# Fitting a minibinder to an ArsR family regulator

The binder covers a largely helical surface formed by two stretches of the target, a DNA-binding ArsR family transcriptional regulator from Actinomycetes. Leucines, alanines and glycines fill the middle of this patch, and charged residues line its edges.

Target sequence: MRYRHPDRDQIRIDGVLSALGHPVRLAAVRVLDQGGRRNCGSVLEALGVAAKSTMTHHWRVLRESGVIRQEPSGRENLLTLRRDDLDARYPGLLDAALAGARTDGAEPSDAPSTSGGDARSTTGDRPRPQAGPGSTR

The 64-residue minibinder meets it with two helices and the adjoining loops.

Starting design: SISEEERLKRMERLVKIFAKHAKKEGLSGEDEEGEESLLDNIFDYEDEETKKYLKKIFKREMKK

Modelled complex:
């Protein structure tokens, strides 16, 4: 247990709105909504954020408000959106914010994101292709 | 892309949801942060007329 997260019943509406009321945090939430669980570095790269040190503060704000969950997983910290908790507590709020609010003056529906994959995706427990099935020669 | 009219409807919905829960959680009786200031933050890239419109809706919903 490394990080504390508010229980669903401890989430408050002003905290959630304050957490979403920053263009960088809103963009990060949008990335998580599209990609499921992601490590912190993957989200930073999707956002094009140059100042890595400021993101530690943004993760804390999002975590303490109840918008995201941050969990250690091996050598990484994984971020997930607490959509089920937010939808149960405030039905429709998250979808309205993500669909309506702008983060950079661009229309929210036109920017394709990366498909949530990173280069680290490994399924390496699959056996290698055999080295010579053939008998072509 | 969605139309400006559709986007405004989604922002109206956001404001109405916020007002509903702010009243239930007791924010209407407190003036610590200014509920309008929170709306300014989430609508930072909207023009001033749109912000004024949405705040007007918020004030109306809070009075219900």
């Amino acid at each position: 247990m490394r990080y504390r997260h508010p229980d669903r019943d401890q989430i408050r509406i002003d905290g959630v709105l304050s957490a979403l009321g920053h263009p960088v945090r809103l963009a990060a939430v949008r990335v998580l909504d599209q990609g499921g669980r992601r490590n912190c570095g993957s989200v930073l790269e999707a956002l094009g954020v140059a100042a890595k040190s400021t993101m530690t503060h943004h993760w804390r704000v999002l975590r303490e408000s109840g918008v995201i969950r941050q969990e250690p997983s091996g050598r990484e910290n994984l971020l997930t959106l607490r959509r089920d908790d937010l939808d149960a507590r405030y039905p429709g709020l998250l979808d309205a914010a993500l669909a309506g609010a702008r983060t950079d003056g661009a229309e929210p529906s036109d920017a394709p994101s990366t498909s949530g994959g990173d280069a680290r995706s490994t399924t390496g427990d699959r056996p290698r292709p055999q080295a010579g099935p053939g008998s072509t020669r | 892309s969605i139309s400006e009219e559709e986007r405004l409807k989604r922002m109206e919905r956001l404001v109405k949801i916020f007002a509903k829960h702010a009243k239930k959680e007791g924010l209407s009786g407190e003036d610590e942060e200014g509920e309008e200031s929170l709306l300014d933050n989430i609508f930072d890239y909207e023009d001033e007329e749109t912000k004024k419109y949405l705040k007007k809706i918020f004030k109306r919903e809070m009075k219900k």

All structures and binding outcomes here are computed predictions, and experiments might disagree. Each variant mutates the running best binder and is compared with it.

## 1. F18M and D31N

Binder F18, in helix 1, rests against target I13 and L17, while loop residue D31 has no lasting partner. For this binder, the pair is predicted to hinder binding severely.

M18 keeps L17 but loses I13, and the binder shifts, breaking its E4 salt bridge to target R102. The missing aromatic ring is the likelier cause, though D31N is not tested separately.

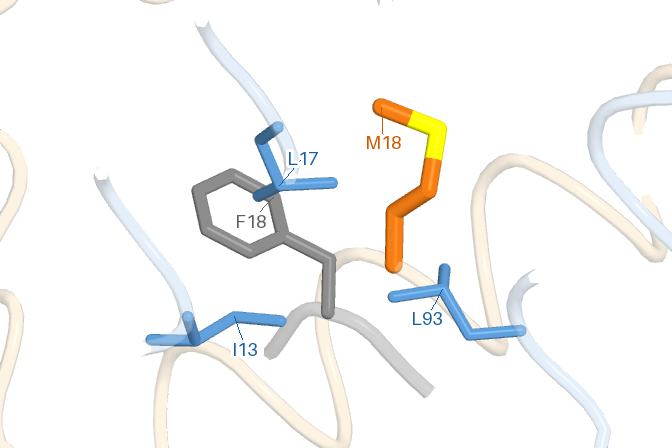
F18M beside target I13, L17 and L93, with the old side chain gray, the new one orange and target residues blue. Here and below, any dashes link polar atoms that lie close in one sampled model; only those that persist from model to model count as bonds in the text.

## 2. R10I and I42F

Binder R10, in helix 1, touches target A99, and I42, in helix 2, touches target G21. Predicted binding goes up, and both mutations are carried forward.

In a shifted pose, I10 covers target A96, A99 and G100, while F42 reaches L17, L20, G21, A97 and A101. These small alanines and glycines plausibly leave room for nonpolar bulk, and the ring spans both stretches of the site. Either mutation could supply the gain.

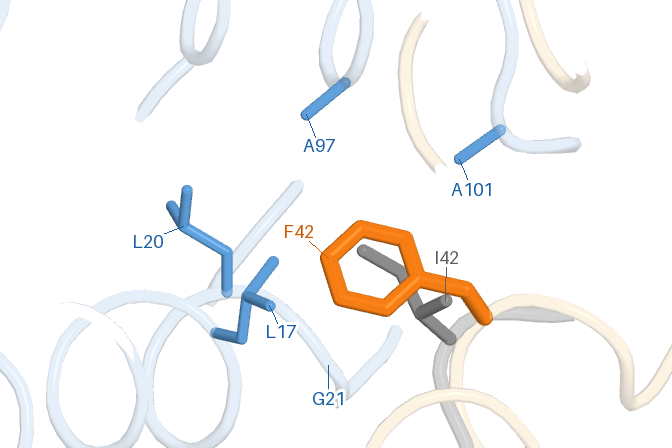
I42F among target L17, L20, G21, A97 and A101, with the old binder overlaid on the new pose.

## 3. I10W and F42L

Binder I10 lies over target A96, A99 and G100, and F42 bridges from L17 across to A101. For this variant, the modelled interface binds far worse.

The binder shifts, with W10 touching only target A99 and L42 losing A97 and A101. Leucine may be too short to span the site, and tryptophan too bulky to lie close.

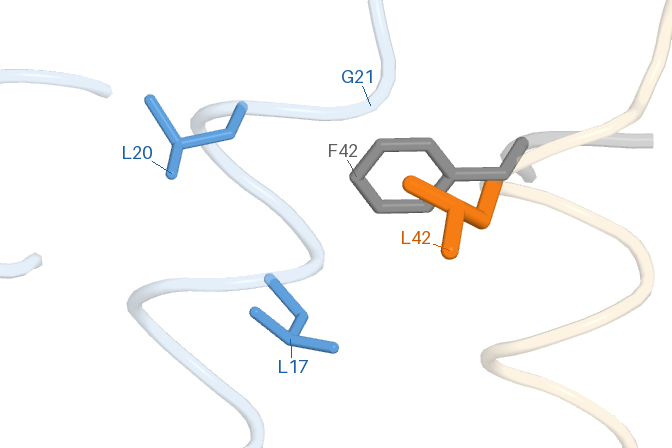
F42L near target L17, L20 and G21, with the old binder overlaid on the new pose.

## 4. L14G and Y45H

Binder L14, in helix 1, nestles against target L93, A96 and A97, and loop residue Y45 leans on target P23 and R102. The binder bearing both mutations is predicted to engage far less tightly than the running best.

No reliable placement emerges, so new contacts cannot be read. Glycine removes a central nonpolar side chain and tends to destabilize helices, which could suffice, although the smaller histidine may contribute.

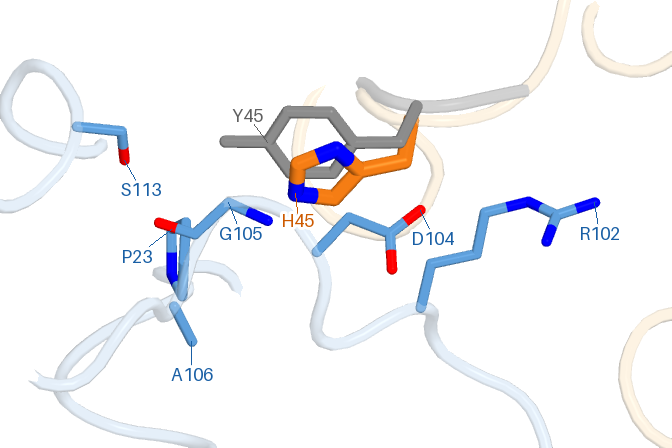
Y45H overlaid on the earlier design's pose, near target P23, R102 and D104.

## 5. D31A and E33F

Neither binder D31, in a loop, nor E33, in helix 2, holds a steady contact with the target. The computed verdict is neutral, and the running best stands.

The replacements find no partners either. Added hydrophobicity presumably offers little where it does not meet the target.

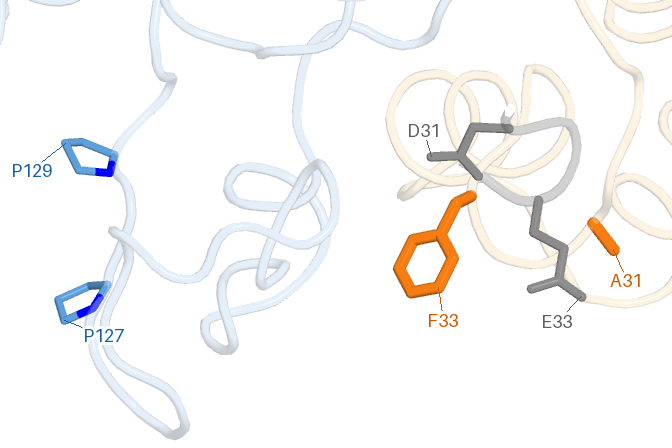
E33F and D31A, shown with target P127 and P129.

## 6. E4A and F18H

In binder helix 1, E4 forms a salt bridge with target R102, and F18 contacts target I13 and L17. Predicted affinity after these mutations is greatly reduced.

The binder adopts a different pose, with A4 unengaged and H18 touching only L17. Like methionine, histidine loses I13, suggesting that this spot prefers a large nonpolar ring, but the lost salt bridge may also matter.

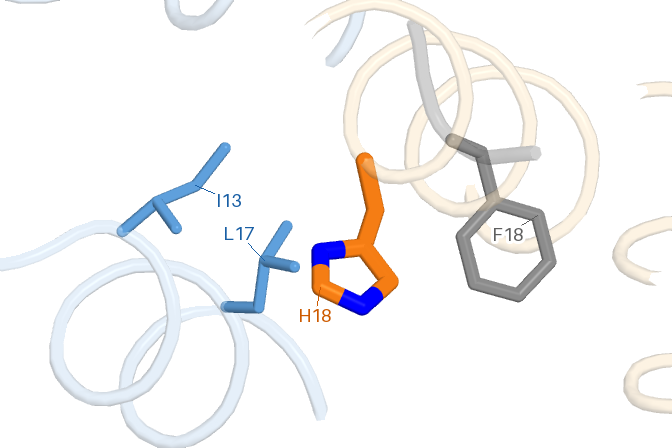
F18H beside target I13 and L17.

## 7. G34L and L38I

In binder helix 2, G34 makes no regular target contact, while L38 touches target D14 and S18. The pair is predicted to help binding, and both mutations join the running best.

As the pose adjusts, I38 trades S18 for L17, a better chemical match, and binder Y45 picks up target T103. L34 has no steady partner, but replacing glycine may stabilize the helix. The two effects cannot be separated.

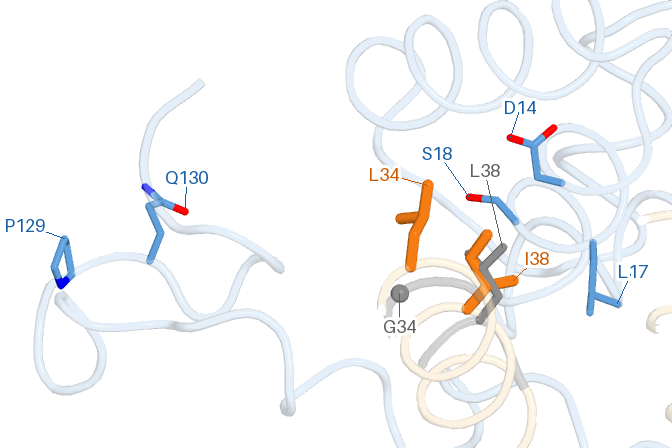
L38I and G34L with target D14, L17, S18, P129 and Q130.

## 8. H21Y and N41G

Binder H21, in helix 1, sits against target I13 and Y90, and N41, in helix 2, hydrogen-bonds to the backbone of target G21. With these mutations, modelled binding goes down.

Y21 keeps its neighbors and adds a hydrogen bond to the backbone of target P91. G41, however, only grazes target G21 and H22, and binder Y45 loses T103. Giving up the asparagine's bond and loosening the helix may outweigh anything tyrosine adds.

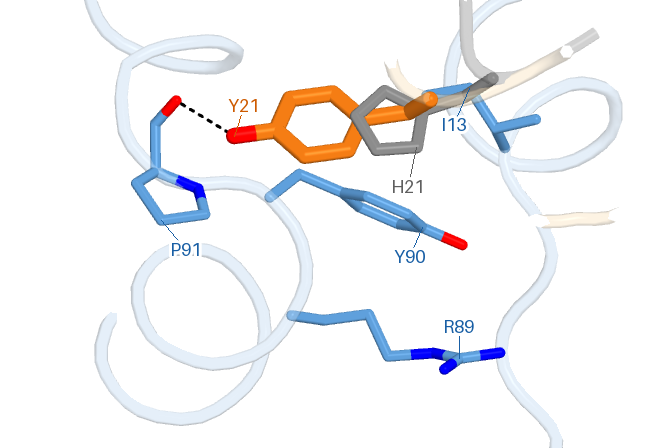
H21Y among target I13, R89, Y90 and P91.

## 9. M11R and D44P

Binder M11, in helix 1, lies on target G100, whereas loop residue D44 has no consistent contact. This variant's interface is predicted to bind far worse.

Its position on the target is uncertain. Arginine may be costly to bury against glycine, which offers no countercharge, and proline could distort the loop carrying binder Y45.

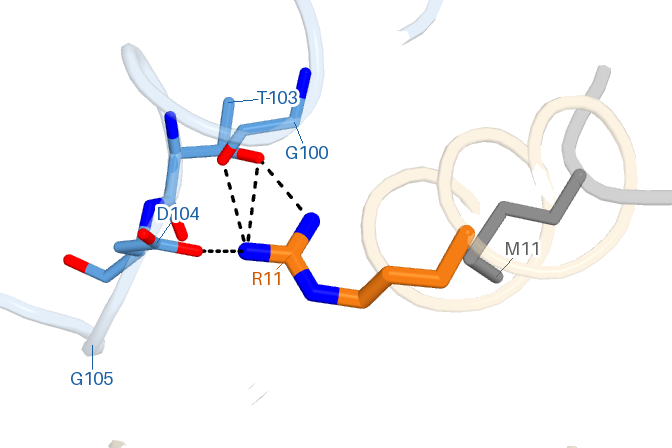
M11R with target G100, T103, D104 and G105.

## 10. E25Q and N41S

Binder E25, in helix 1, forms a salt bridge with target R89, hydrogen-bonds to Y90 and the I13 backbone, and touches R12. Binder N41 bonds to the target's G21 backbone. The mutated binder is expected to engage less tightly than the running best.

Q25 retains only the Y90 bond and I13 packing, and S41 merely brushes G21. Removing the negative charge should ease repulsion from nearby target D14, but apparently not enough to repay the lost polar interactions.

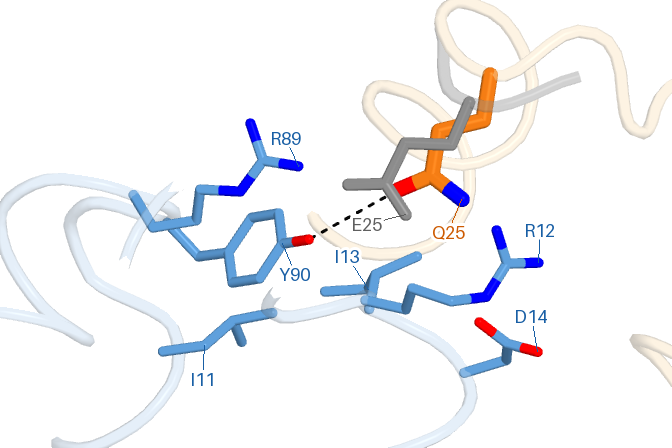
E25Q among target R12, I13, D14, R89 and Y90.

## 11. M11R and N41G

Binder M11 covers target G100, and N41 donates its hydrogen bond to target G21. The computed verdict on replacing both is a large loss.

R11 hydrogen-bonds to target T103, while G41 scarcely reaches G21. The binder shifts, gaining contacts with target P91 and L93 but losing those from its E4 to R102 and its R7 to G100. Arginine may displace the start of helix 1, compounding the lost bond at position 41.

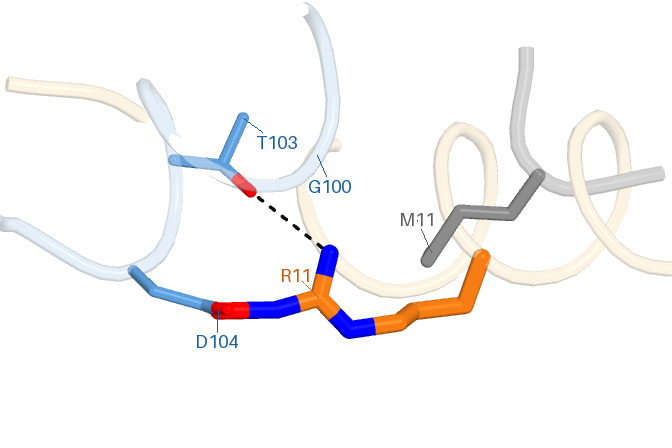
M11R near target G100, T103 and D104.

## 12. M11R and F18M

Both positions lie in binder helix 1, M11 against target G100 and F18 against target I13 and L17. Predicted affinity after the mutations is reduced.

R11 bonds to target T103 and forms a salt bridge with D104, but M18 loses I13, and the same binder E4 and R7 contacts disappear as the pose shifts. The new salt bridge might explain why the loss is milder than in earlier variants containing either mutation.

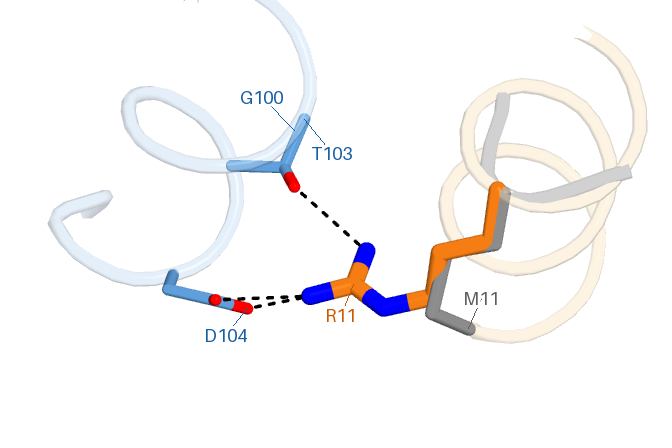
M11R near target G100, T103 and D104, with the old binder overlaid on the new pose.

## 13. I2N and I17V

Binder I2, near the N terminus, just skims target A99, and I17, in helix 1, presses on target G92 and L93. Together the mutations are predicted to hinder binding greatly.

N2 has no stable contact, and the shorter V17 keeps only L93. Covering G92 may require isoleucine's reach, but such small contact changes do not readily explain so large a loss.

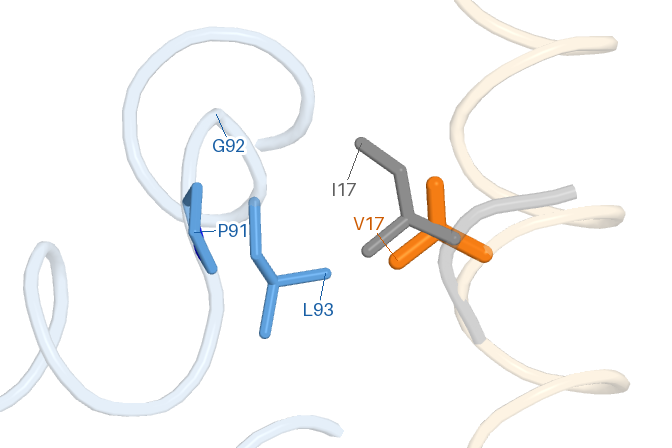
I17V beside target P91, G92 and L93.

## 14. I38E and F42D

In binder helix 2, I38 touches target D14 and L17, and F42 covers the nonpolar patch around target L20 and A97. Modelled binding goes down sharply.

No dependable bound arrangement is found. Glutamate probably repels target D14, while aspartate would bury a charge among side chains unable to compensate for it.

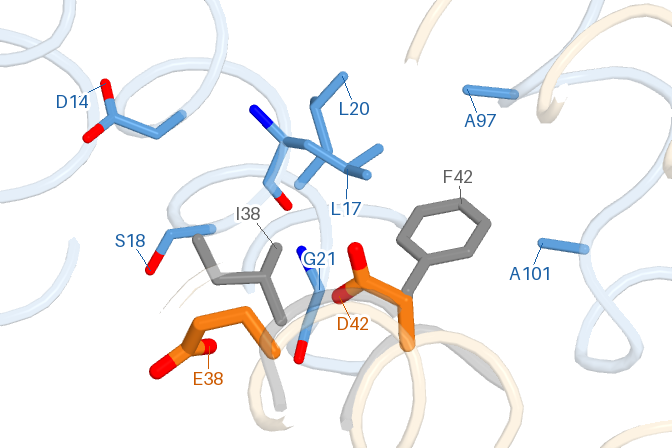
F42D and I38E overlaid on the earlier design's pose, near target D14, L17, L20, G21, A97 and A101.

## 15. L27M and Y45N

These binder loop residues flank the interface, L27 against target D14 and Y45 against target P23, R102 and T103. The variant's interface is computed to bind far worse.

The binder cannot be placed with confidence. Both variants replacing Y45 with something smaller fare badly, which suggests its broad ring matters, though each carries a second mutation.

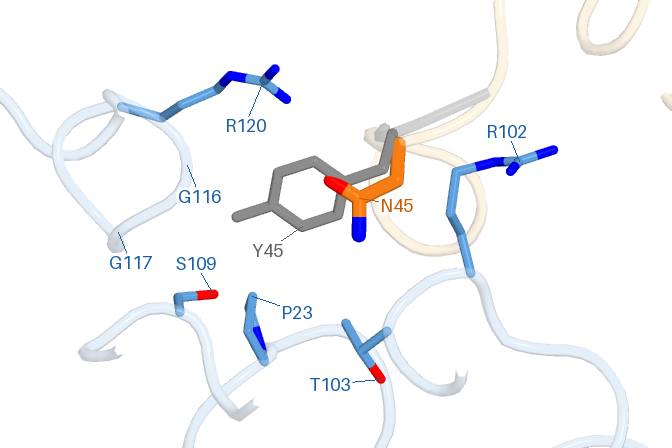
Y45N overlaid on the earlier design's pose, near target P23, R102 and T103.

## 16. L14R and E25D

Binder L14 meets target L93, A96 and A97, while E25 links target I13, R89 and Y90. The binder bearing these mutations is predicted to engage much less tightly than the running best.

There is no trustworthy pose to inspect. Arginine would put charge into the nonpolar center, and aspartate may be too short to preserve glutamate's bonds.

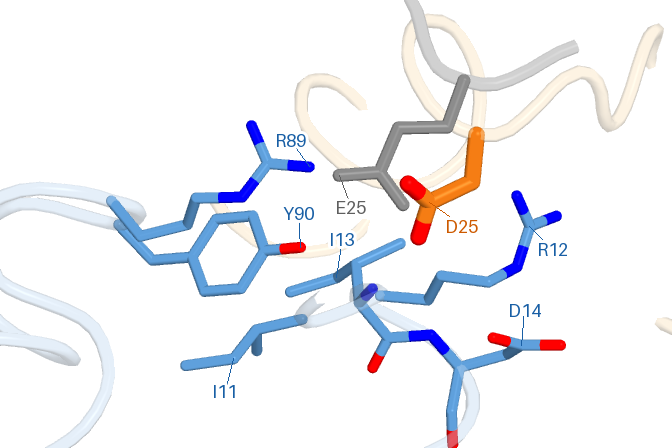
E25D overlaid on the earlier design's pose, among target R12, I13, D14, R89 and Y90.

## What this target wants from a binder

The best design is variant 7, carrying R10I, G34L, L38I and I42F. It is predicted to bind far better than the starting design, with a confidently modelled interface.

Final design: SISEEERLKIMERLVKIFAKHAKKEGLSGEDEELEESILDNFFDYEDEETKKYLKKIFKREMKK

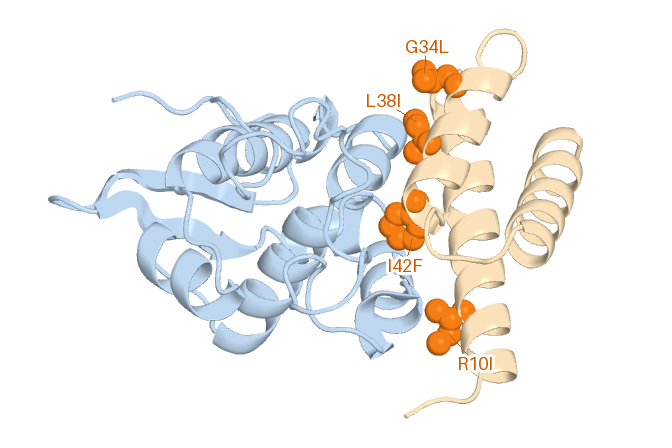
The final complex, with the target pale blue, the binder pale orange and side chains that differ from the start as orange spheres.

Because mutations come in pairs, preferences at single positions remain inferences. The predictions favor a close-fitting nonpolar center: binder I10, M11, L14 and I17 along target G92 to G100, F18 against I13 and L17, I38 beside L17, and an aromatic F42 bridging both stretches.

At the rim, they favor glutamate at binder position 25 for target R89 and Y90, asparagine at 41 for the G21 backbone, and tyrosine at 45 over P23 and R102. Binder E4 and E46 both pair with target R102, although E46 is never varied.

They argue against adding charge to the center, putting glycine into the helices, shrinking the aromatic side chains at 18, 42 and 45, or placing tryptophan at 10. A new hydrogen bond or salt bridge is not enough to improve predicted binding in variants that give up established contacts.